Biochemist: How does a nanobody grip a surface where greasy side chains, charges and exposed backbone lie side by side? The target is a TIGR03086 family metal-binding protein from Actinomycetes.

Target: MPTPDAPPLDLDAPAIDLARLVLGVTEEHLSLPTPCRYPVSVLLVHLIGLSRAFTDAARKLDGPLTRSAPSSADVELAAGWREELPLRLAGLVGGWRDPAAWTGMTVAGGVELPGTVMGVVANNELVLHGWDLAVATGQQIRVAEANVAASWQMVSETPDDPAARRGLFGPVVPVEDQAPLLHRTLGAAGRDPGWVAGAR

Starting nanobody: DVQLVESGGGLVQPGGSLRLSCAASESIVGKYSMAWYRQGPGEQRELVAVILKDGNIYYADSVKGRFTISRDNAKNMVYLLMSNLRPEDTAVYYCNRLRSGPWGQGTQVTVSS

Predicted starting complex, target first:
Amino acid sequence: MPTPDAPPLDLDAPAIDLARLVLGVTEEHLSLPTPCRYPVSVLLVHLIGLSRAFTDAARKLDGPLTRSAPSSADVELAAGWREELPLRLAGLVGGWRDPAAWTGMTVAGGVELPGTVMGVVANNELVLHGWDLAVATGQQIRVAEANVAASWQMVSETPDDPAARRGLFGPVVPVEDQAPLLHRTLGAAGRDPGWVAGAR
Amino acid sequence: DVQLVESGGGLVQPGGSLRLSCAASESIVGKYSMAWYRQGPGEQRELVAVILKDGNIYYADSVKGRFTISRDNAKNMVYLLMSNLRPEDTAVYYCNRLRSGPWGQGTQVTVSS
Repeated sequence: MPTPDAPPLDLDAPAIDLARLVLGVTEEHLSLPTPCRYPVSVLLVHLIGLSRAFTDAARKLDGPLTRSAPSSADVELAAGWREELPLRLAGLVGGWRDPAAWTGMTVAGGVELPGTVMGVVANNELVLHGWDLAVATGQQIRVAEANVAASWQMVSETPDDPAARRGLFGPVVPVEDQAPLLHRTLGAAGRDPGWVAGAR
Repeated sequence: DVQLVESGGGLVQPGGSLRLSCAASESIVGKYSMAWYRQGPGEQRELVAVILKDGNIYYADSVKGRFTISRDNAKNMVYLLMSNLRPEDTAVYYCNRLRSGPWGQGTQVTVSS
């Protein structure tokens, strides 16, 4: 394990790509389904919420924002979301560049975890939801190998057991061993890499 | 199918010690990050101690220096050695894989003068 002089994982690449994907979303996209059960508009609300929560988690702030599970079904997408979400993602990245964020204990989504684990959870949210948004809007995801590998390690270690996966991932979707690591990661996270819009 | 059974709780005086045990029905202790949680009366369940798959260990601030988590991968056992117990440590203690449910029955620890 590296010392606290540097973060174990760099969240810049997936966050920059997610910000790019957000800027590519059009008004016509907002009602489209995504692989994660949310329409695009609700996914954007969710991403704003999680970006705020993981920023606070990096700073070890323990309050209503980090203690609540993200709620997006009852919240309208704010008119300025296109400006807001990239700013929230920049804050998340800035927080997790600090090696101190990866130490000790913290909380997000009402779940207490070591900082070293929480940062990987944040990475996984960026990678998986980046893909959800990309495929729903006809864009291409661009993530670094290190970030995909970290997501794979976390997701592949989640048991294929309905009780263990409840609230996290759907059932494992089989993916060929020779498939790109991103696709294997998606399958382990309950996502079909061949997902096509129109299956709401 | 995997069961996690907690034991070793009881009634102790402040300043006392207890050792909790967690037995797994399958070979999971070395494969997953394991944790102890507790839930006091009328409180939400809180994370107490974590032993990651790679062996790194973390504690909640409230128990740091007093509690020790350990594991025996060969026996599929996780342990929590609790020292210098205080009344606020009174809770039902649970063992599980980190970030996982469902929960077992737990083991009651009561610290009372």

Structural biologist: The structures are computed, so every effect on binding is a prediction too. Numbering runs sequentially along each chain, without an antibody scheme. Each variant edits the parent, the best nanobody so far, and is compared with it.

Biochemist: What about Leu52 to Trp, Tyr58 to Phe, Arg97 to Phe and Leu98 to Ile?

Structural biologist: Leu52 touches the target's Val117, Tyr58 its Pro114 and Thr116, Arg97 its Pro159, and Leu98 its Leu113 and Val117. The variant scores below the parent, with no reliable pose to explain why.

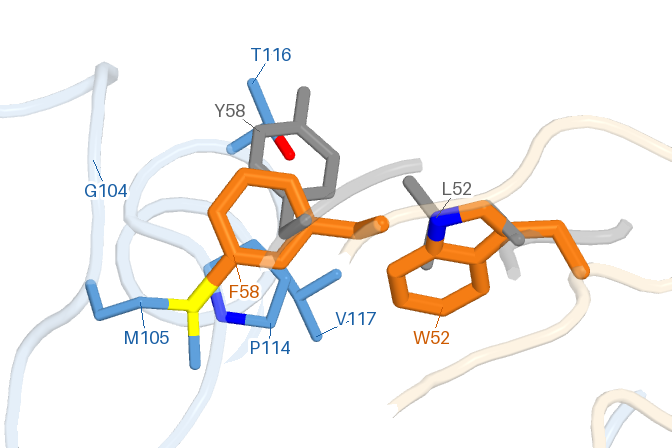
Tyr58 to Phe and Leu52 to Trp near Pro114 and Val117, with old side chains gray, new ones orange and target residues blue. Dashes in these pictures mark polar contacts in a single prediction; the text follows the consensus of the predictions, so the two can differ.

Biochemist: Lys53 to Asn, Tyr59 to Ile, Arg97 to His and Arg99 to Lys?

Structural biologist: Lys53 pairs with the target's Glu157, Tyr59 grazes its Met105, Arg97 meets its Pro159, and Arg99 its Leu113 and Val121. These edits are predicted to impair binding. Placement is uncertain, but Asn cannot keep the salt bridge.

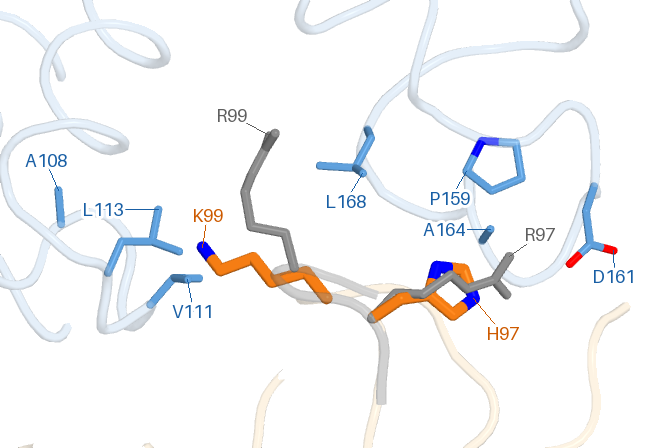
Arg99 to Lys and Arg97 to His, overlaid on the parent's pose near target Leu113 and Pro159.

Biochemist: Leu52 to Met with Arg99 to Leu?

Structural biologist: Leu52 rests on target Val117, and Arg99 on target Leu113 and Val121. The pair is predicted to be deleterious, for reasons the contacts don't reveal.

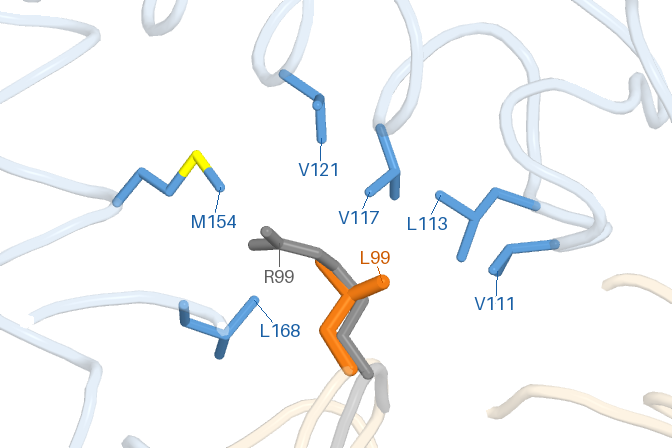
Arg99 to Leu near target Leu113, Val117 and Val121.

Biochemist: Tyr59 to Asn, Arg99 to Lys and Ser100 to Gly?

Structural biologist: Tyr59 brushes the target's Met105 and Ser100 its Ala164, while Arg99 lies against its Leu113 and Val121. By the model, binding is less likely. No clear pose emerges; glycine might loosen CDR3, the third binding loop.

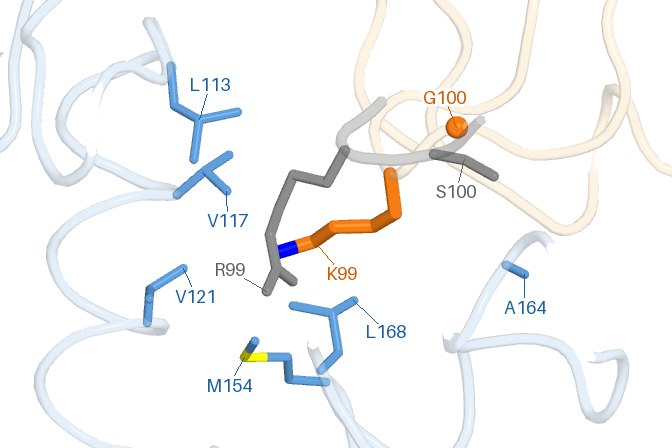
Arg99 to Lys and Ser100 to Gly near target Val121 and Ala164.

Biochemist: Tyr32 to Leu, Tyr58 to Leu, Leu98 to Ile and Gly101 to Pro?

Structural biologist: Tyr32 contacts the target's Glu157 and Pro159, Tyr58 its Pro114 and Thr116, and Leu98 its Leu113 and Val117; Gly101 skims its Ala163 and Ala164. This scores below the parent and cannot be placed reliably. Proline may restrict the loop unfavorably.

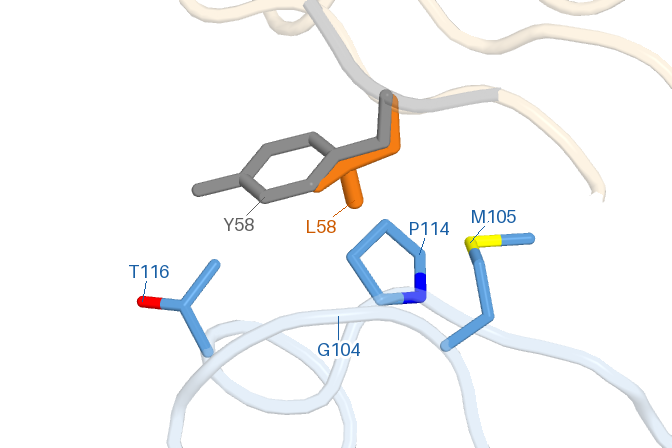
Tyr58 to Leu, overlaid on the parent's pose near target Pro114 and Thr116.

Biochemist: Tyr58 to Met, Leu98 to Ile, Arg99 to Leu and Pro102 to Trp?

Structural biologist: Tyr58 covers the target's Pro114 and Thr116, Leu98 and Arg99 share its Leu113, Val117 and Val121 patch, and Pro102 meets its Ala163. The variant scores far above the parent and replaces it.

Leu99 spans that patch and reaches target Met154, plausibly suiting these nonpolar side chains better than charged arginine. Ile98 keeps leucine's contacts, Met58 touches target Gly104 and Pro114, and Trp102 makes a backbone hydrogen bond with target Ala163. Elsewhere, binder Tyr37 gains a hydrogen bond to the target's Glu112 backbone, while binder Leu52 eases off target Val117. Leu99 and Ile98 each appear in lower-scoring variants too, so credit belongs to the combination.

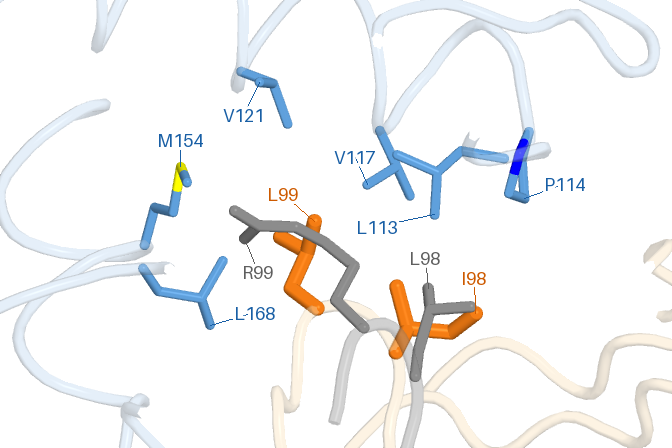
Arg99 to Leu and Leu98 to Ile near target Leu113, Val117, Val121 and Met154.

Biochemist: Tyr59 to Trp, Arg97 to Lys, Ser100 to Tyr and Gly101 to Asp?

Structural biologist: Tyr59 grazes the target's Met105, Arg97 meets its Pro159, and Ser100 skims its Ala164 and Leu168. Gly101 hydrogen-bonds to that alanine, backbone to backbone. The edits are predicted to impair binding greatly. The pose is unresolved, but larger residues could crowd that bond.

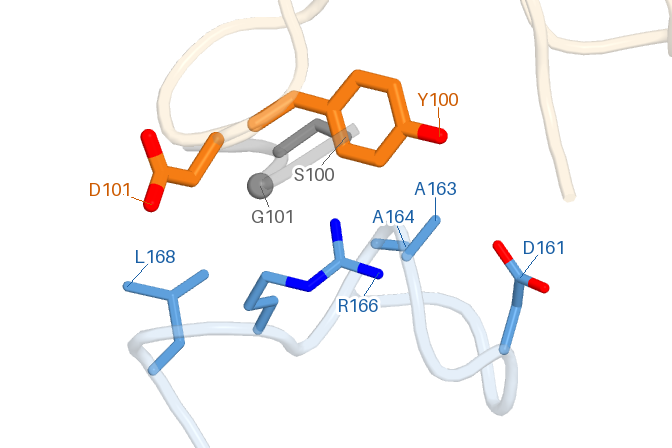
Ser100 to Tyr and Gly101 to Asp near target Asp161 and Ala164.

Biochemist: Leu52 to Met and Arg97 to Gln?

Structural biologist: Leu52 now only brushes target Pro114, Thr116 and Val117; Arg97 leans on target Pro159. The pair is predicted to be beneficial and carries forward. Met52 settles against target Val117, while Gln97 just grazes target Glu157 and Pro159. Flexible methionine may restore packing, though neither edit is isolated.

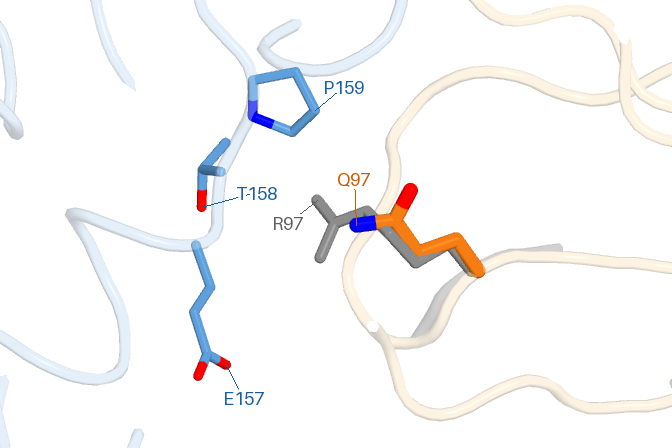
Arg97 to Gln near target Glu157 and Pro159.

Biochemist: Tyr59 to Ile, Leu99 to Ile and Trp102 to Lys?

Structural biologist: Tyr59 skims the target's Met105, Leu99 covers its nonpolar patch, and Trp102 its Ala163. This variant is much less likely to bind, by the model. With no dependable pose, I can only suspect that isoleucine's branching or the lost ring spoils the fit.

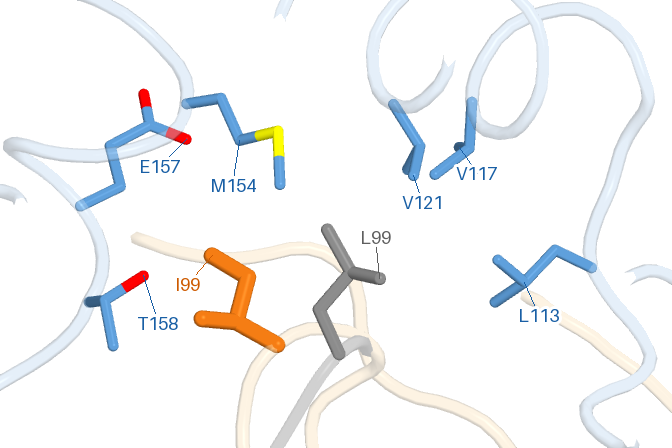
Leu99 to Ile, overlaid on the parent's pose near target Val121 and Met154.

Biochemist: Val50 to Ile, Tyr59 to Leu, Gln97 to Arg and Ser100 to Glu?

Structural biologist: Val50 sits on target Pro114; the others lightly touch target Met105, Glu157, Pro159 and Ala164. It scores far below the parent. Its geometry is uncertain, but the target's acidic residues might repel Glu100.

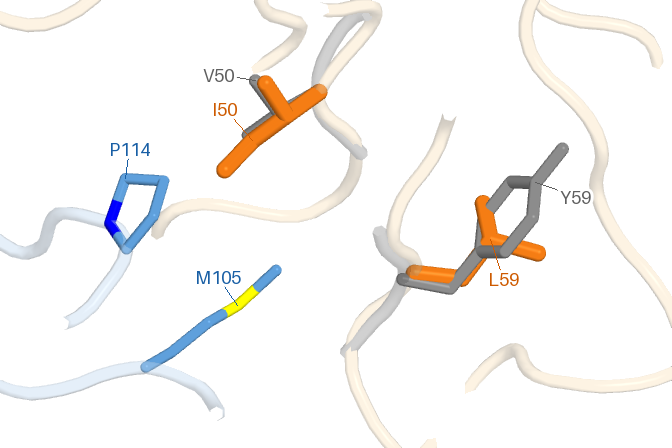
Val50 to Ile and Tyr59 to Leu, overlaid on the parent's pose near target Met105 and Pro114.

Biochemist: Val50 to Met, Lys53 to Glu and Ser100 to Trp?

Structural biologist: Val50 contacts the target's Pro114, Lys53 pairs with its Glu157, and Ser100 brushes its Ala164. The set is predicted to be strongly deleterious. No pose is convincing, though reversing a salt bridge's charge is a plausible cause.

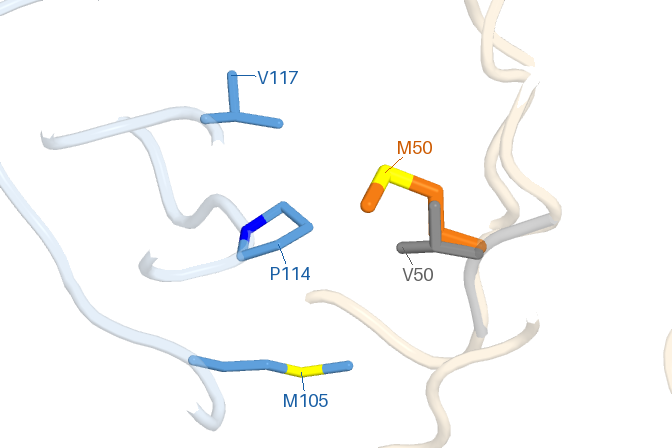
Val50 to Met, overlaid on the parent's pose near target Pro114.

Biochemist: Tyr32 to Arg, Lys53 to Ser, Tyr59 to Ile and Ser100 to Gly?

Structural biologist: Tyr32 and Lys53 both engage target Glu157; the others graze target Met105 and Ala164. The model makes binding far less likely and leaves placement unclear. Replacing both partners of that glutamate may be costly.

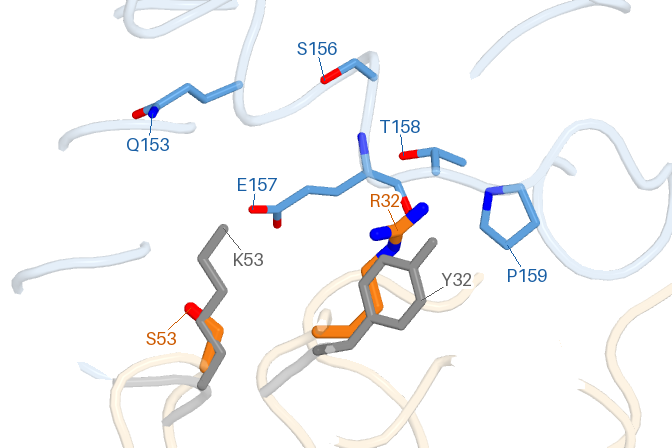
Tyr32 to Arg and Lys53 to Ser near target Glu157.

Biochemist: Tyr32 to Ser, Val50 to Ala, Leu99 to Ile and Gly101 to Arg?

Structural biologist: The old residues meet, respectively, the target's Glu157, Pro114, nonpolar patch and Ala164 backbone. This scores far below the parent, without a trustworthy pose. Shrinking positions 32 and 50 could sacrifice packing.

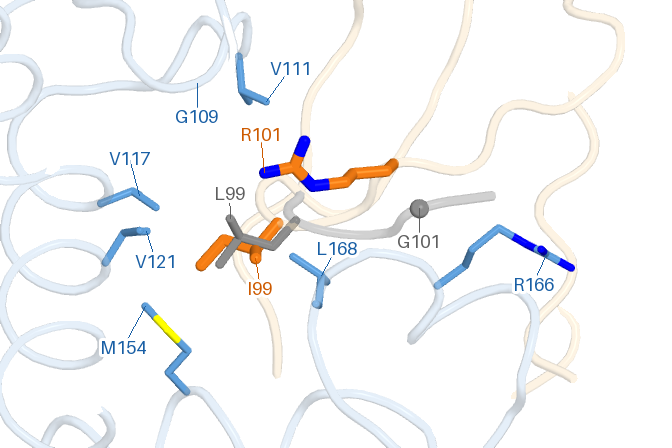
Leu99 to Ile and Gly101 to Arg near target Val121 and Leu168.

Biochemist: Met52 to Leu, Ile57 to Ala, Met58 to Tyr and Trp102 to Pro?

Structural biologist: Met52 touches the target's Val117, Met58 its Gly104 and Pro114, and Trp102 its Ala163; Ile57 has no consistent partner. These edits are predicted to impair binding severely. The new contacts are unknown, but Ile98 and Leu99 apparently cannot hold the interface unaided.

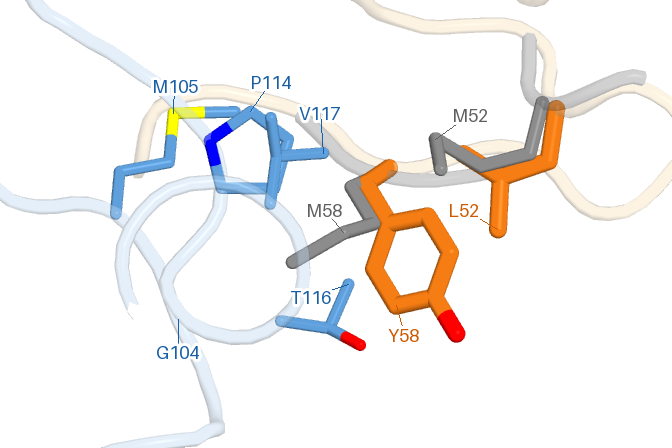
Met58 to Tyr and Met52 to Leu, overlaid on the parent's pose near target Pro114 and Val117.

Biochemist: Asn56 to Ser, Gln97 to Arg and Ser100 to Val?

Structural biologist: Asn56 lacks a lasting contact, Gln97 skims target Glu157 and Pro159, and Ser100 grazes target Ala164. The edits are predicted to improve binding and are kept. Ser56 stays unengaged, while Arg97 hydrogen-bonds to the target's Glu157 backbone and rests on its Pro159. Val100 and Trp102 both pack against target Pro159 and Ala164, and Trp102 hydrogen-bonds to target Asp161. Together they probably grip this target loop more snugly.

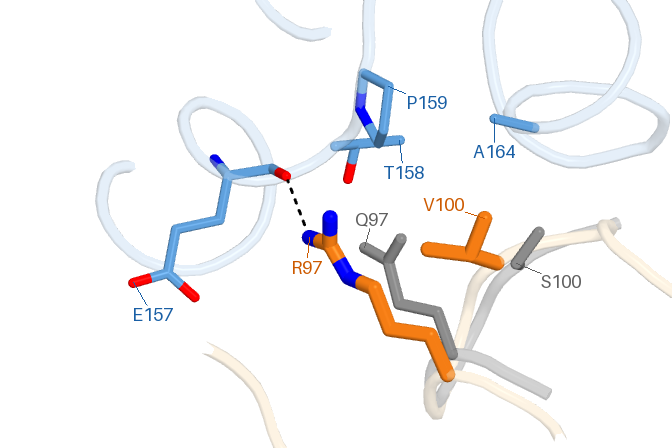
Gln97 to Arg and Ser100 to Val near target Glu157, Pro159 and Ala164.

Biochemist: Which design comes out best?

Structural biologist: That last variant, which scores far above the start and has a confidently predicted interface: DVQLVESGGGLVQPGGSLRLSCAASESIVGKYSMAWYRQGPGEQRELVAVIMKDGSIMYADSVKGRFTISRDNAKNMVYLLMSNLRPEDTAVYYCNRILVGWWGQGTQVTVSS

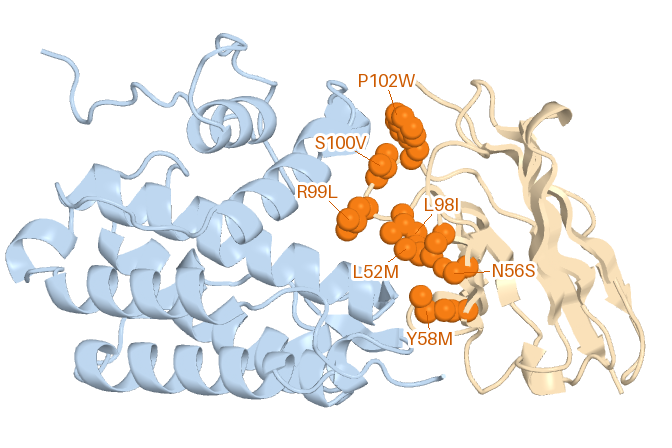
The final complex, with the target pale blue, the binder pale orange and side chains differing from the start as orange spheres.

Biochemist: So what does this target want?

Structural biologist: The predictions favor a nonpolar center: binder Ile98 and Leu99 on the patch around target Leu113, with binder Val50 and Met58 on target Pro114. The binder's framework adds Tyr37 and Leu47 against target Glu112. Around target Glu157, they favor the binder's aromatic Tyr32 and positive Lys53 and Arg97. Along the adjoining target loop, they favor compact Val100, Gly101 for backbone pairing, and Trp102 for packing and hydrogen bonding.

They disfavor acidic residues at binder positions 53 and 100, isoleucine at 99, and replacing Gly101 or Trp102. Since every variant combines edits, each of these preferences remains an inference.